Mutational analysis of a minibinder against a CheW-like domain

The target was a CheW-like domain-containing protein from Pseudoclostridium thermosuccinogenes, possibly a single domain of it, with the sequence: MSEIQLAVVKVKDEVFGVDSSCIKQIVKYQDVKKAKNMPDFIEGFVRHQDEDIPVVGLAGKLGLGETEATKKTKILLTRAGEFSLGFTVDDVTELVKYEDREIVPIPDVIRRAGNSHIKYIGRKDDDILCILDLNGILSKEEADKLKEKSGS

The starting design was a helical minibinder of 71 residues: DEEELEEIARELREYIEEVPGSSREMVKKAARVFKLLLRIGGKRISREIVRRYEEIIEAVAEEILEEIRNQ

In silico complex, binder last:
């Protein structure tokens, strides 16, 4: 029976699961360097293994508010195709395992409304967890704009 | 669209009923999750339609909670 490991993260007052296989590393937010001339959804850059990785604020992207950094704030370092990308979360609280039968698609009517950020829900015992699709956070236009800035 | 409103109500009830021995807590969590999904993903539908969906979600959740109370 297959299992998926989810990192449980906090973004403002909401809790989400993120497939841990998509996360290369989790780093502290305090390492973020502000940058000018970047799209509004980019909070800055983090230096990691001789690479400057752009950082997306999930709170802002999800429409949940703005990042209010604390000592618990983390960045999830991931890879988006050919380049690395970071996502700010307010905390990473635990790792949990879900079996394939415990993961269901979002409701059809909501899926047809065009949800690109969440495609699945983890449903286990008395708990329900929205699973973020980190690959769907940036639109193609946003990803192209970020790629252009990173190449200059 | 009334057909879509009826569909979300049916999906919420089915979602809750697939969990054996649904608790009041589970009903409330499911309703919260459905509303969150609309809030995050509803860019292609108007806020007025999102509000109508949220009202239906709340009504179905209350209906199910009442059924549990009367068991």
């Amino acid at each position: 029976m297959s299992e998926i490991q989810l990192a449980v993260v906090k973004v403002k007052d909401e809790v989400f699961g993120v497939d841990s296989s998509c996360i290369k590393q989790i780093v502290k937010y305090q390492d973020v360097k502000k940058a000018k001339n970047m799209p509004d959804f980019i909070e800055g850059f983090v230096r990691h293994q001789d690479e400057d990785i752009p950082v997306v604020g999930l709170a802002g992207k999800l429409g949940l508010g703005e990042t209010e950094a604390t000592k618990k704030t983390k960045i999830l370092l991931t890879r988006a195709g050919e380049f690395s990308l970071g996502f700010t979360v307010d905390d990473v609280t635990e790792l949990v395992k879900y079996e394939d039968r415990e993961i269901v698609p979002i409701p059809d009517v909501i899926r047809r409304a065009g949800n690109s950020h969440i495609k699945y829900i983890g449903r286990k015992d008395d708990d329900i967890l929205c699973i973020l699709d980190l690959n769907g956070i940036l639109s193609k236009e946003e990803a192209d704009k970020l790629k252009e800035k990173s190449g200059s | 669209d009334e057909e879509e409103l009826e569909e979300i109500a049916r999906e919420l009830r089915e979602y809750i009923e697939e969990v054996p021995g649904s608790s009041r807590e589970m009903v409330k969590k499911a309703a919260r999750v459905f509303k969150l999904l609309l809030r995050i993903g509803g860019k292609r539908i108007s806020r007025e339609i999102v509000r109508r969906y949220e009202e239906i979600i709340e009504a179905v959740a209350e209906e199910i909670l009442e059924e549990i109370r009367n068991q």

The site on the target combined a helical segment (Val109, Ile110, Ala113), adjoining loops (Ile106, Pro107, Ile118) and strands (Phe16, Ile121, Ile128, Cys130). Charged residues, including Glu14, Arg112, Arg123, Asp126 and Asp127, lay alongside these mostly nonpolar groups. The starting binder met this surface chiefly with its first two helices.

All structures were models, and every effect on binding was calculated rather than measured. Each candidate was built from and compared with the parent, meaning the leading design at that point. Mutations always refer to the binder.

1. Ala30Thr, Leu37Ile and Tyr53Phe together were predicted to strengthen binding. In helix 2, Thr30 rested against target Ile128, which alanine had only grazed. Ile37 kept leucine's place among target Ile106, Ile110, Ile118, Ile121 and Cys130, and its backbone hydrogen bond to target Asn115. In helix 3, Phe53 settled against target Val109 more fully than tyrosine had. A closer nonpolar fit may explain the gain, although no single mutation could be credited. This candidate became the parent.

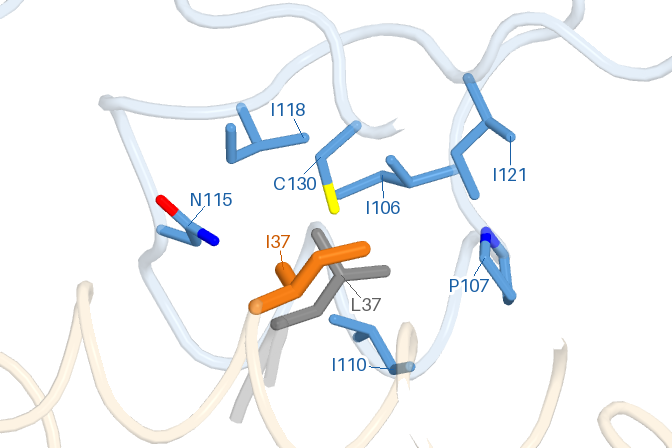
Leu37Ile among target Ile106, Ile110, Ile118, Ile121 and Cys130, with the old side chain in gray, the new one in orange and target residues in blue. Throughout, dashed lines are the polar contacts of just the one model drawn; the text follows the consensus of the predictions, so the two can differ.

2. Glu11Leu, Val19Leu and Lys29Arg were predicted to weaken binding and were not kept. Glu11, in helix 1, had lain against target Val109 and formed a salt bridge with target Arg112, whereas leucine made no lasting contact. Leu19 still met target Arg123, and Arg29 preserved lysine's contacts while pairing with target Asp127. The loss at position 11 was therefore the most visible liability.

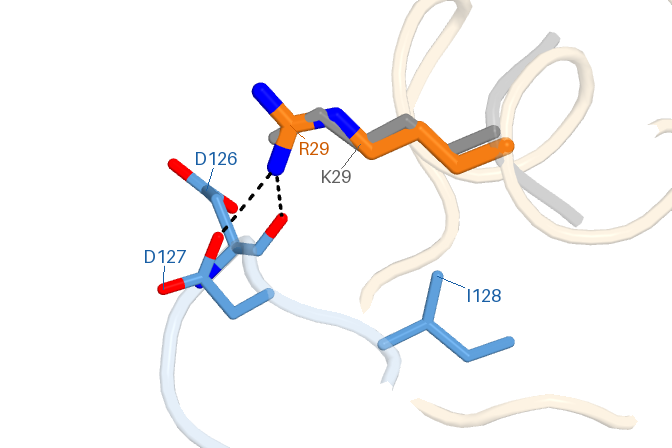
Lys29Arg beside target Asp126, Asp127 and Ile128.

3. A large weakening of binding was predicted for Glu11Trp, Val19Tyr and Ile37Asn, so the parent stood. Asn37 put a polar amide into a hydrophobic pocket and no longer reached target Ile121 or Cys130. Trp11 traded target Val109 and Arg112 for Pro107, and the binder's Leu12 lost its nonpolar contacts, while Tyr19 stayed against target Arg123. Disruption in either the pocket or helix 1 could have been responsible.

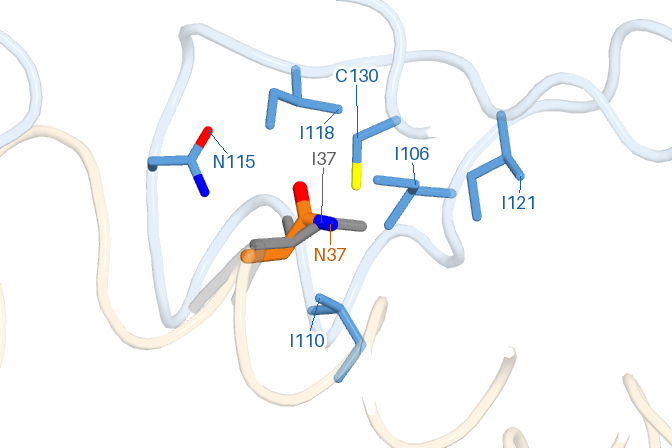
Ile37Asn with target Ile106, Ile110, Asn115, Ile118, Ile121 and Cys130.

4. Glu11Ile with Leu36Glu was predicted to weaken binding greatly and was discarded. Leu36, in helix 2, had covered target Glu14 and Phe16. Glutamate gave up that packing and placed its negative charge near that of Glu14, a probable source of repulsion. Ile11 only brushed target Pro107 and Val109 and could not replace the salt bridge.

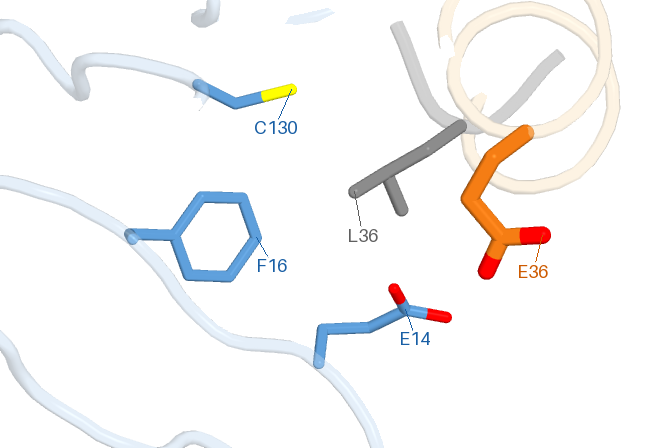
Leu36Glu near target Glu14, Phe16 and Cys130.

5. Val33Trp and Leu38Trp, both in helix 2, were predicted to weaken binding severely and were dropped. Trp33 retained valine's contacts with target Ile121, Ile128 and Cys130 and added a hydrogen bond to the Ile128 backbone. Trp38 extended from target Ile110 to Ala113. However, the binder's Leu12 came away from target Pro107, Val109 and Ile110, suggesting that the bulky rings gained local contact at the expense of the fit of helix 1.

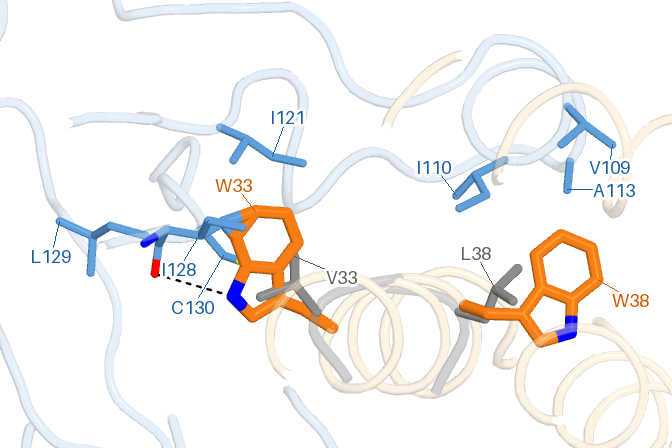
Val33Trp and Leu38Trp with target Ile110, Ala113, Ile121, Ile128 and Cys130.

6. Weaker binding was predicted for Glu11Asp with Leu36Ile, which left the parent unchanged. Aspartate kept the charge but had no stable contact with target Val109 or Arg112, presumably because it is one methylene shorter than glutamate. Ile36 still lay against target Glu14 and Phe16, while the binder's Tyr15 lost touch with target Ile106. Charge alone thus seemed insufficient at position 11.

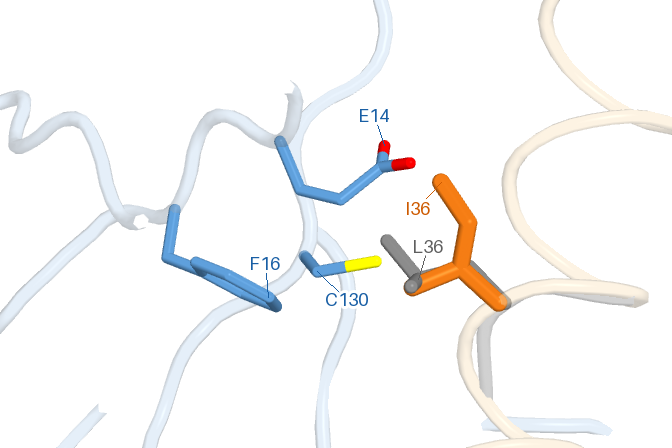
Leu36Ile beside target Glu14, Phe16 and Cys130.

7. Val33Ala and Arg44Gln were predicted to strengthen binding, and both passed into the new parent. Ala33 only skimmed target Ile128 and Cys130, where valine had packed. In the loop after helix 2, Arg44 had been loosely associated with target Gly114 and Ser116, whereas glutamine hydrogen-bonded to target Asn115. The binder's Phe53 also gained target Ile110, though Thr30 left target Ile128. The new hydrogen bond, a closer seating allowed by the smaller residue, or both may have helped.

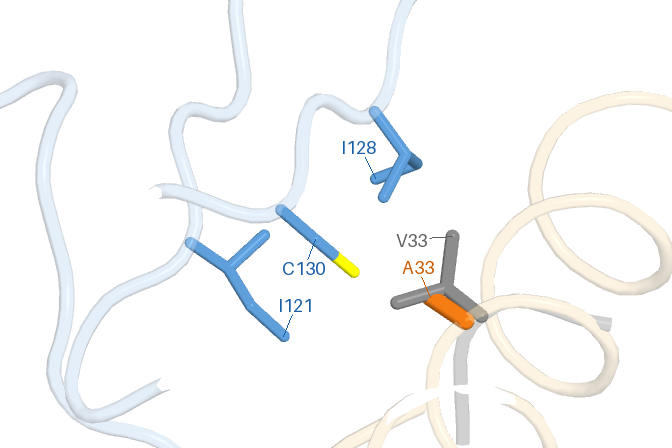
Val33Ala facing target Ile121, Ile128 and Cys130.

8. Lys29Ile with Ala33Pro was predicted to weaken binding drastically and was rejected. No reliable bound arrangement emerged, so the new contacts could not be described. Lys29 had hydrogen-bonded to the backbone of target Asp126 and paired with Asp127, neither of which an isoleucine side chain can do. Proline, lacking a backbone amide hydrogen, may also have distorted helix 2.

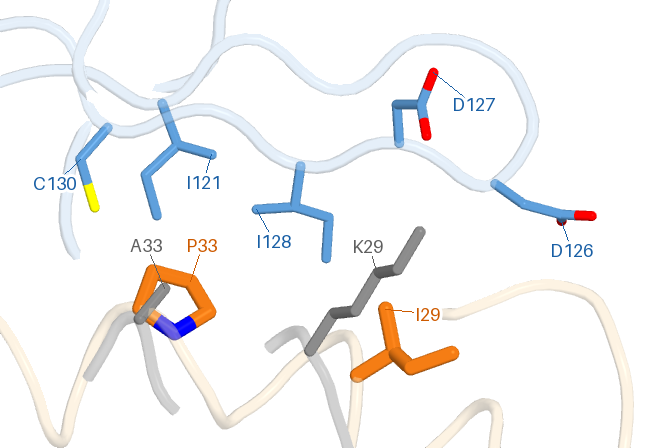
Lys29Ile and Ala33Pro with target Ile121, Asp126, Asp127, Ile128 and Cys130.

9. For Ile16Thr, Ile40Leu and Phe53Leu, the prediction was much weaker binding, and none was retained. Binder position 16 had no persistent target contact in either form, and Leu40 met the same target residues as isoleucine (Phe16, Leu62, Leu64 and Ile118). The clearest change was at position 53, where phenylalanine had spanned target Val109, Ile110 and Ala113 but leucine scarcely reached Ala113. The ring probably supplied necessary reach from helix 3.

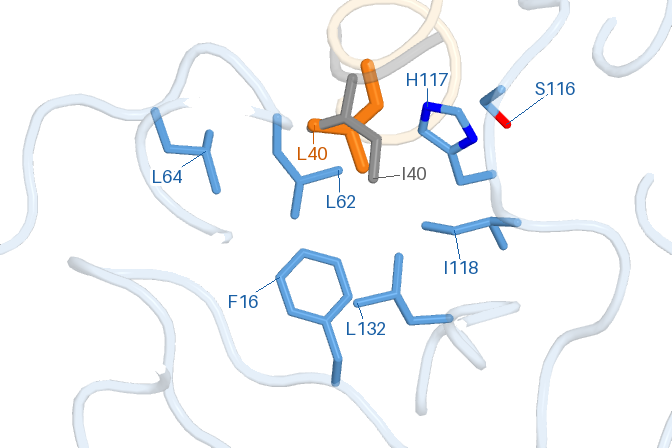
Ile40Leu among target Phe16, Leu62, Leu64 and Ile118.

10. Phe34Pro, Leu36Val and Ile49Val were predicted to weaken binding and were set aside. Pro34 kept target Ile110 but lost Pro107, and the shorter Val36 kept target Phe16 but lost Glu14. Position 49 stayed out of the interface. The binder's Tyr15 also lost its hydrogen bond to the backbone of target Pro105, so reduced packing in helix 2, perhaps with distortion by proline, appeared to affect helix 1 as well.

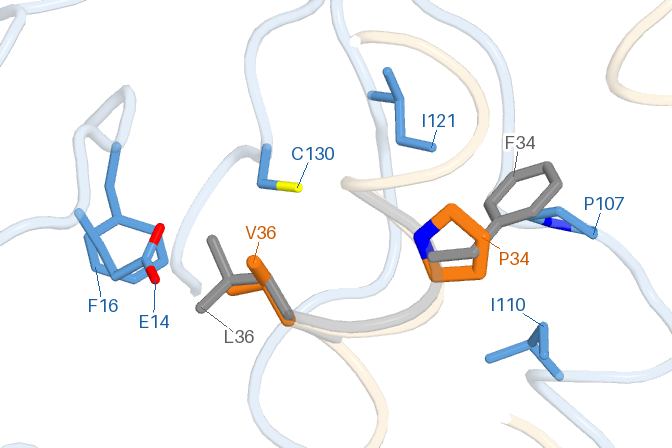
Leu36Val and Phe34Pro with target Glu14, Phe16, Pro107 and Ile110.

11. Binding was predicted to weaken with Lys29Phe and Phe53Tyr, and the parent was retained. Phe29 preserved the nonpolar contact with target Ile128 but forfeited the polar bonds to Asp126 and Asp127. Tyr53 touched target Val109 and Ala113 but no longer Ile110, possibly because its hydroxyl suited that nonpolar surface poorly. This agreed with the first candidate, although neither comparison isolated position 53.

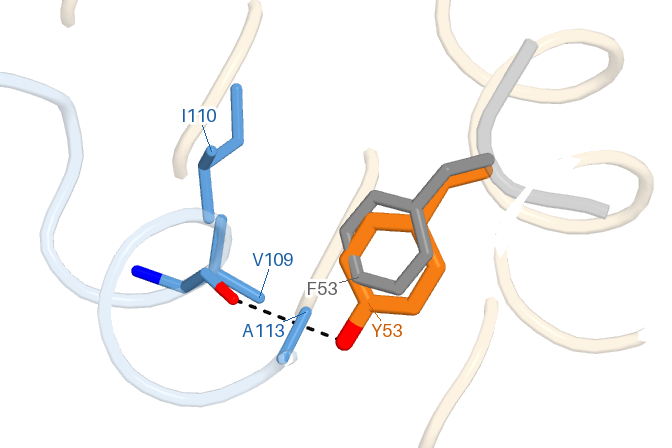
Phe53Tyr against target Val109, Ile110 and Ala113.

12. Phe34Leu with Val50Glu was predicted to leave binding essentially unchanged and was not adopted. Leucine maintained phenylalanine's contacts with target Pro107 and Ile110, and position 50, in helix 3, did not engage the target before or after. A sizeable hydrophobic side chain therefore seemed adequate at position 34, without any need for an aromatic ring.

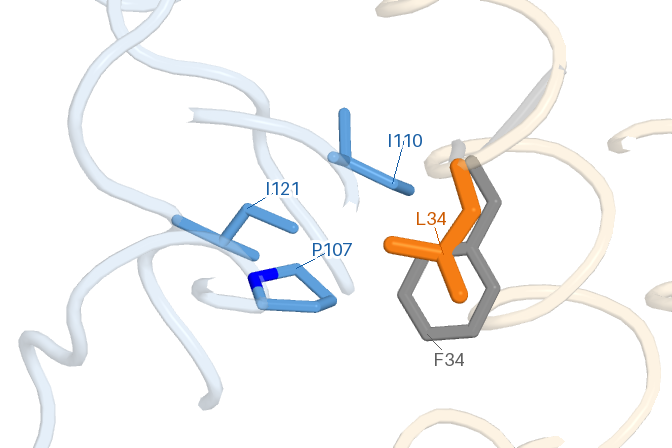
Phe34Leu with target Pro107, Ile110 and Ile121.

13. Leu12Glu and Ala33Leu were predicted to weaken binding and went no further. Leu12, in helix 1, had nestled against target Pro107, Val109 and Ile110, a patch poorly suited to a carboxylate, and glutamate did not hold on to it. Leu33 reached target Ile121, Ile128, Leu129 and Cys130, but this added contact either failed to compensate or itself crowded the interface.

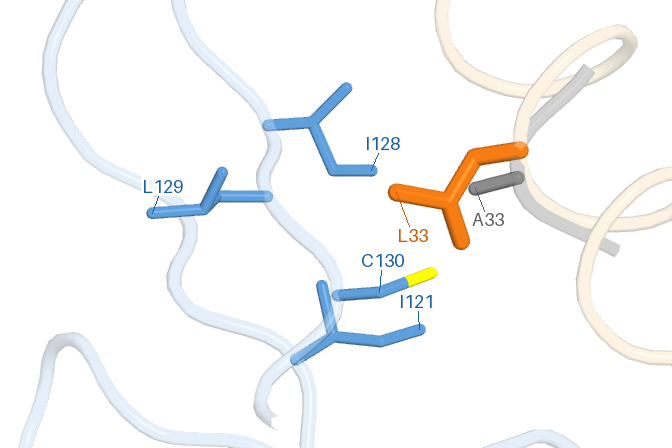
Ala33Leu facing target Ile121, Ile128, Leu129 and Cys130.

14. The combination of Glu11Tyr and Leu38Val was predicted to weaken binding sharply and was abandoned. Like tryptophan before it, Tyr11 lay on target Pro107 instead of Val109 and Arg112. Val38 kept target Ile110 and added Ala113, but the binder's Leu12 lost target Pro107 and Val109, and Tyr15 lost target Ile106. An aromatic residue at position 11 may have displaced its neighbors in helix 1.

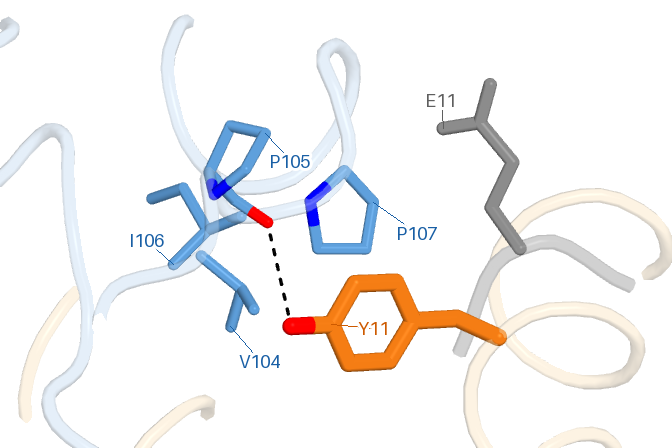
Glu11Tyr near target Val104, Pro105, Ile106 and Pro107, with the old binder overlaid on the new pose.

15. No appreciable change in binding was predicted for Ile16Gln with Val19Asn, so the parent remained. Binder position 16 again stayed clear of the target. Asn19, in helix 1, kept valine's contact with target Arg123 and added a hydrogen bond through its backbone, while the binder's Ser22 and Ser23 bonded to target Arg123 and Asp126, respectively. These polar bonds may have done little more than replace bonds to water.

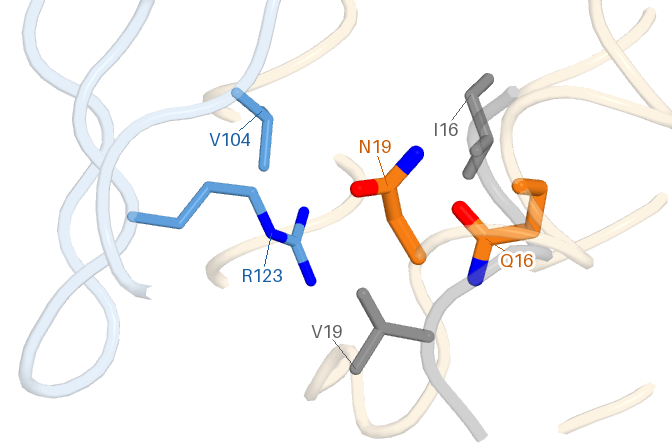
Val19Asn and Ile16Gln with target Val104 and Arg123, the old binder being overlaid on the new pose.

16. Glu18Gln and Ile40Ala were predicted to bind about as well as the parent and were not carried forward. Position 18 only grazed target Arg123, with or without its charge. Ala40, in helix 2, retained target Leu62 and Ile118 but lost Phe16 and Leu64, while the binder's Leu36 gained target Cys130. Despite its broad contacts, the bulk of Ile40 appeared dispensable in this setting.

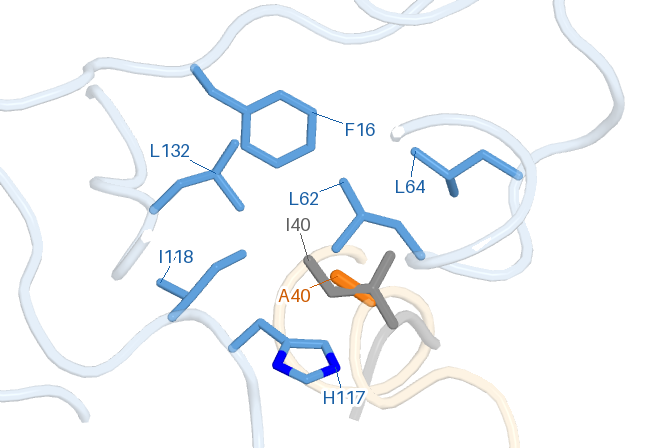
Ile40Ala among target Phe16, Leu62, Leu64 and Ile118.

17. Glu11Leu, Tyr15Leu and Gly42Ser were predicted to weaken binding substantially and were discarded. Leu11 once more lacked a stable partner, and loop position 42 had none in either form. Tyr15, in helix 1, had hydrogen-bonded to the backbone of target Pro105 and lain along Ile106 and Pro107, whereas leucine retained only Pro107. The loss of both helix 1 anchors probably accounted for the size of the effect.

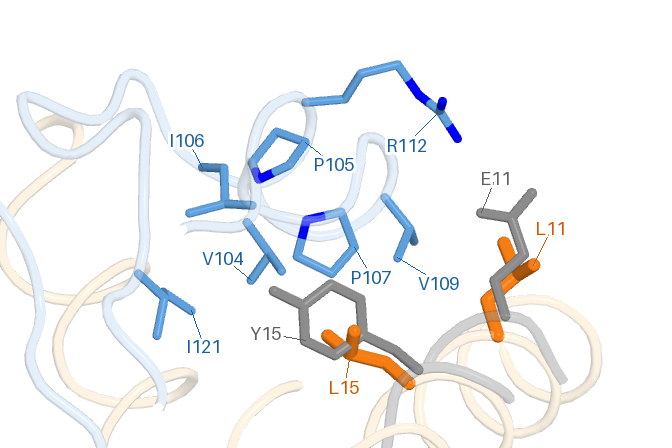
Tyr15Leu and Glu11Leu with target Pro105, Ile106, Pro107, Val109 and Arg112.

18. Pro20Asp with Gly41Ile was predicted to strengthen binding, and this candidate became the parent. At the end of helix 2, glycine had hardly met target Asn115 and Ser116, but isoleucine lay against target Ala113, Gly114 and Ser116. Asp20, replacing a proline with no regular contact, only brushed target Ile128. The binder's Ile37 lost target Ile106 and Ile121, and Leu38 lost target Ile110. Filling the space beside the target loop was a plausible source of the gain, though removing proline from helix 1 may also have helped.

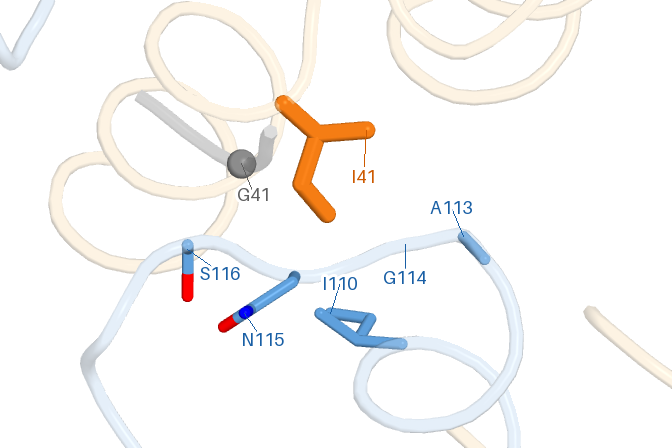
Gly41Ile beside target Ile110, Ala113, Gly114, Asn115 and Ser116.

19. Lys29Arg, Leu36Tyr and Phe53Val were predicted to weaken binding greatly and were rejected. Arg29 shifted to target Asp125 and Asp126, leaving Asp127 and Ile128. Tyr36 hydrogen-bonded to target Glu14 and met Cys130 but left Phe16, and Val53 fell out of contact with target Val109 and Ile110. The new polar bonds apparently could not offset the lost nonpolar packing.

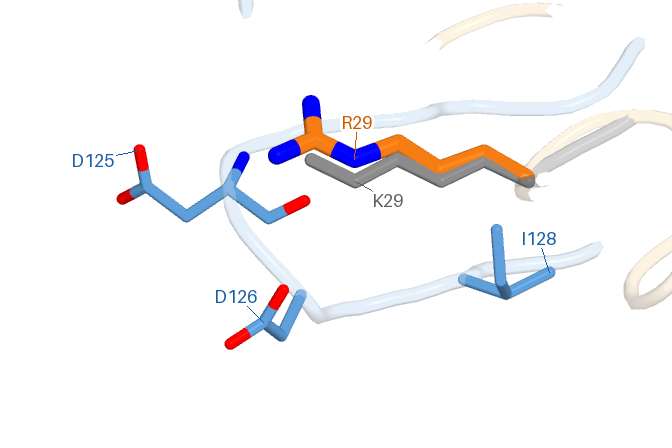
Lys29Arg near target Asp125, Asp126 and Ile128, with the old binder overlaid on the new pose.

The best design overall was candidate 18, which carried Pro20Asp, Ala30Thr, Val33Ala, Leu37Ile, Gly41Ile, Arg44Gln and Tyr53Phe. It had a confidently modelled interface and was predicted to bind far more strongly than the starting design. Its sequence was: DEEELEEIARELREYIEEVDGSSREMVKKTARAFKLILRIIGKQISREIVRRFEEIIEAVAEEILEEIRNQ

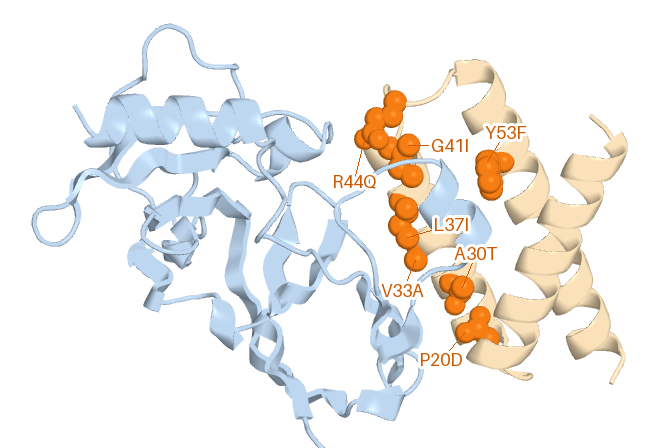
The final complex, with the target in pale blue, the binder in pale orange and side chains that differ from the start as orange spheres.

Because mutations were always combined, the preferences at individual positions remained inferences. The predictions favored a hydrophobic cover over target Pro107, Val109 and Ile110, supplied by the binder's Leu12, phenylalanine or leucine at position 34, and Phe53. In helix 2, they favored Leu36 against target Glu14 and Phe16, Ile37 against target Ile110, Ile118 and Cys130, a small residue at position 33, and Ile41 against target Ala113, Gly114 and Ser116.

The favored polar groups were Tyr15 at the backbone of target Pro105, Lys29 at target Asp126 and Asp127, and Gln44 at target Asn115. Every candidate that replaced Glu11 fared worse, although in the final model it retained only its contact with target Val109, so the salt bridge to Arg112 may not have been the whole explanation. Binder positions 16, 18, 19, 40 and 50 tolerated at least some change. The predictions argued against proline within helix 2, bulky residues at position 33, smaller side chains at position 53, an acid facing target Glu14, and polar or charged replacements for Leu12 and Ile37.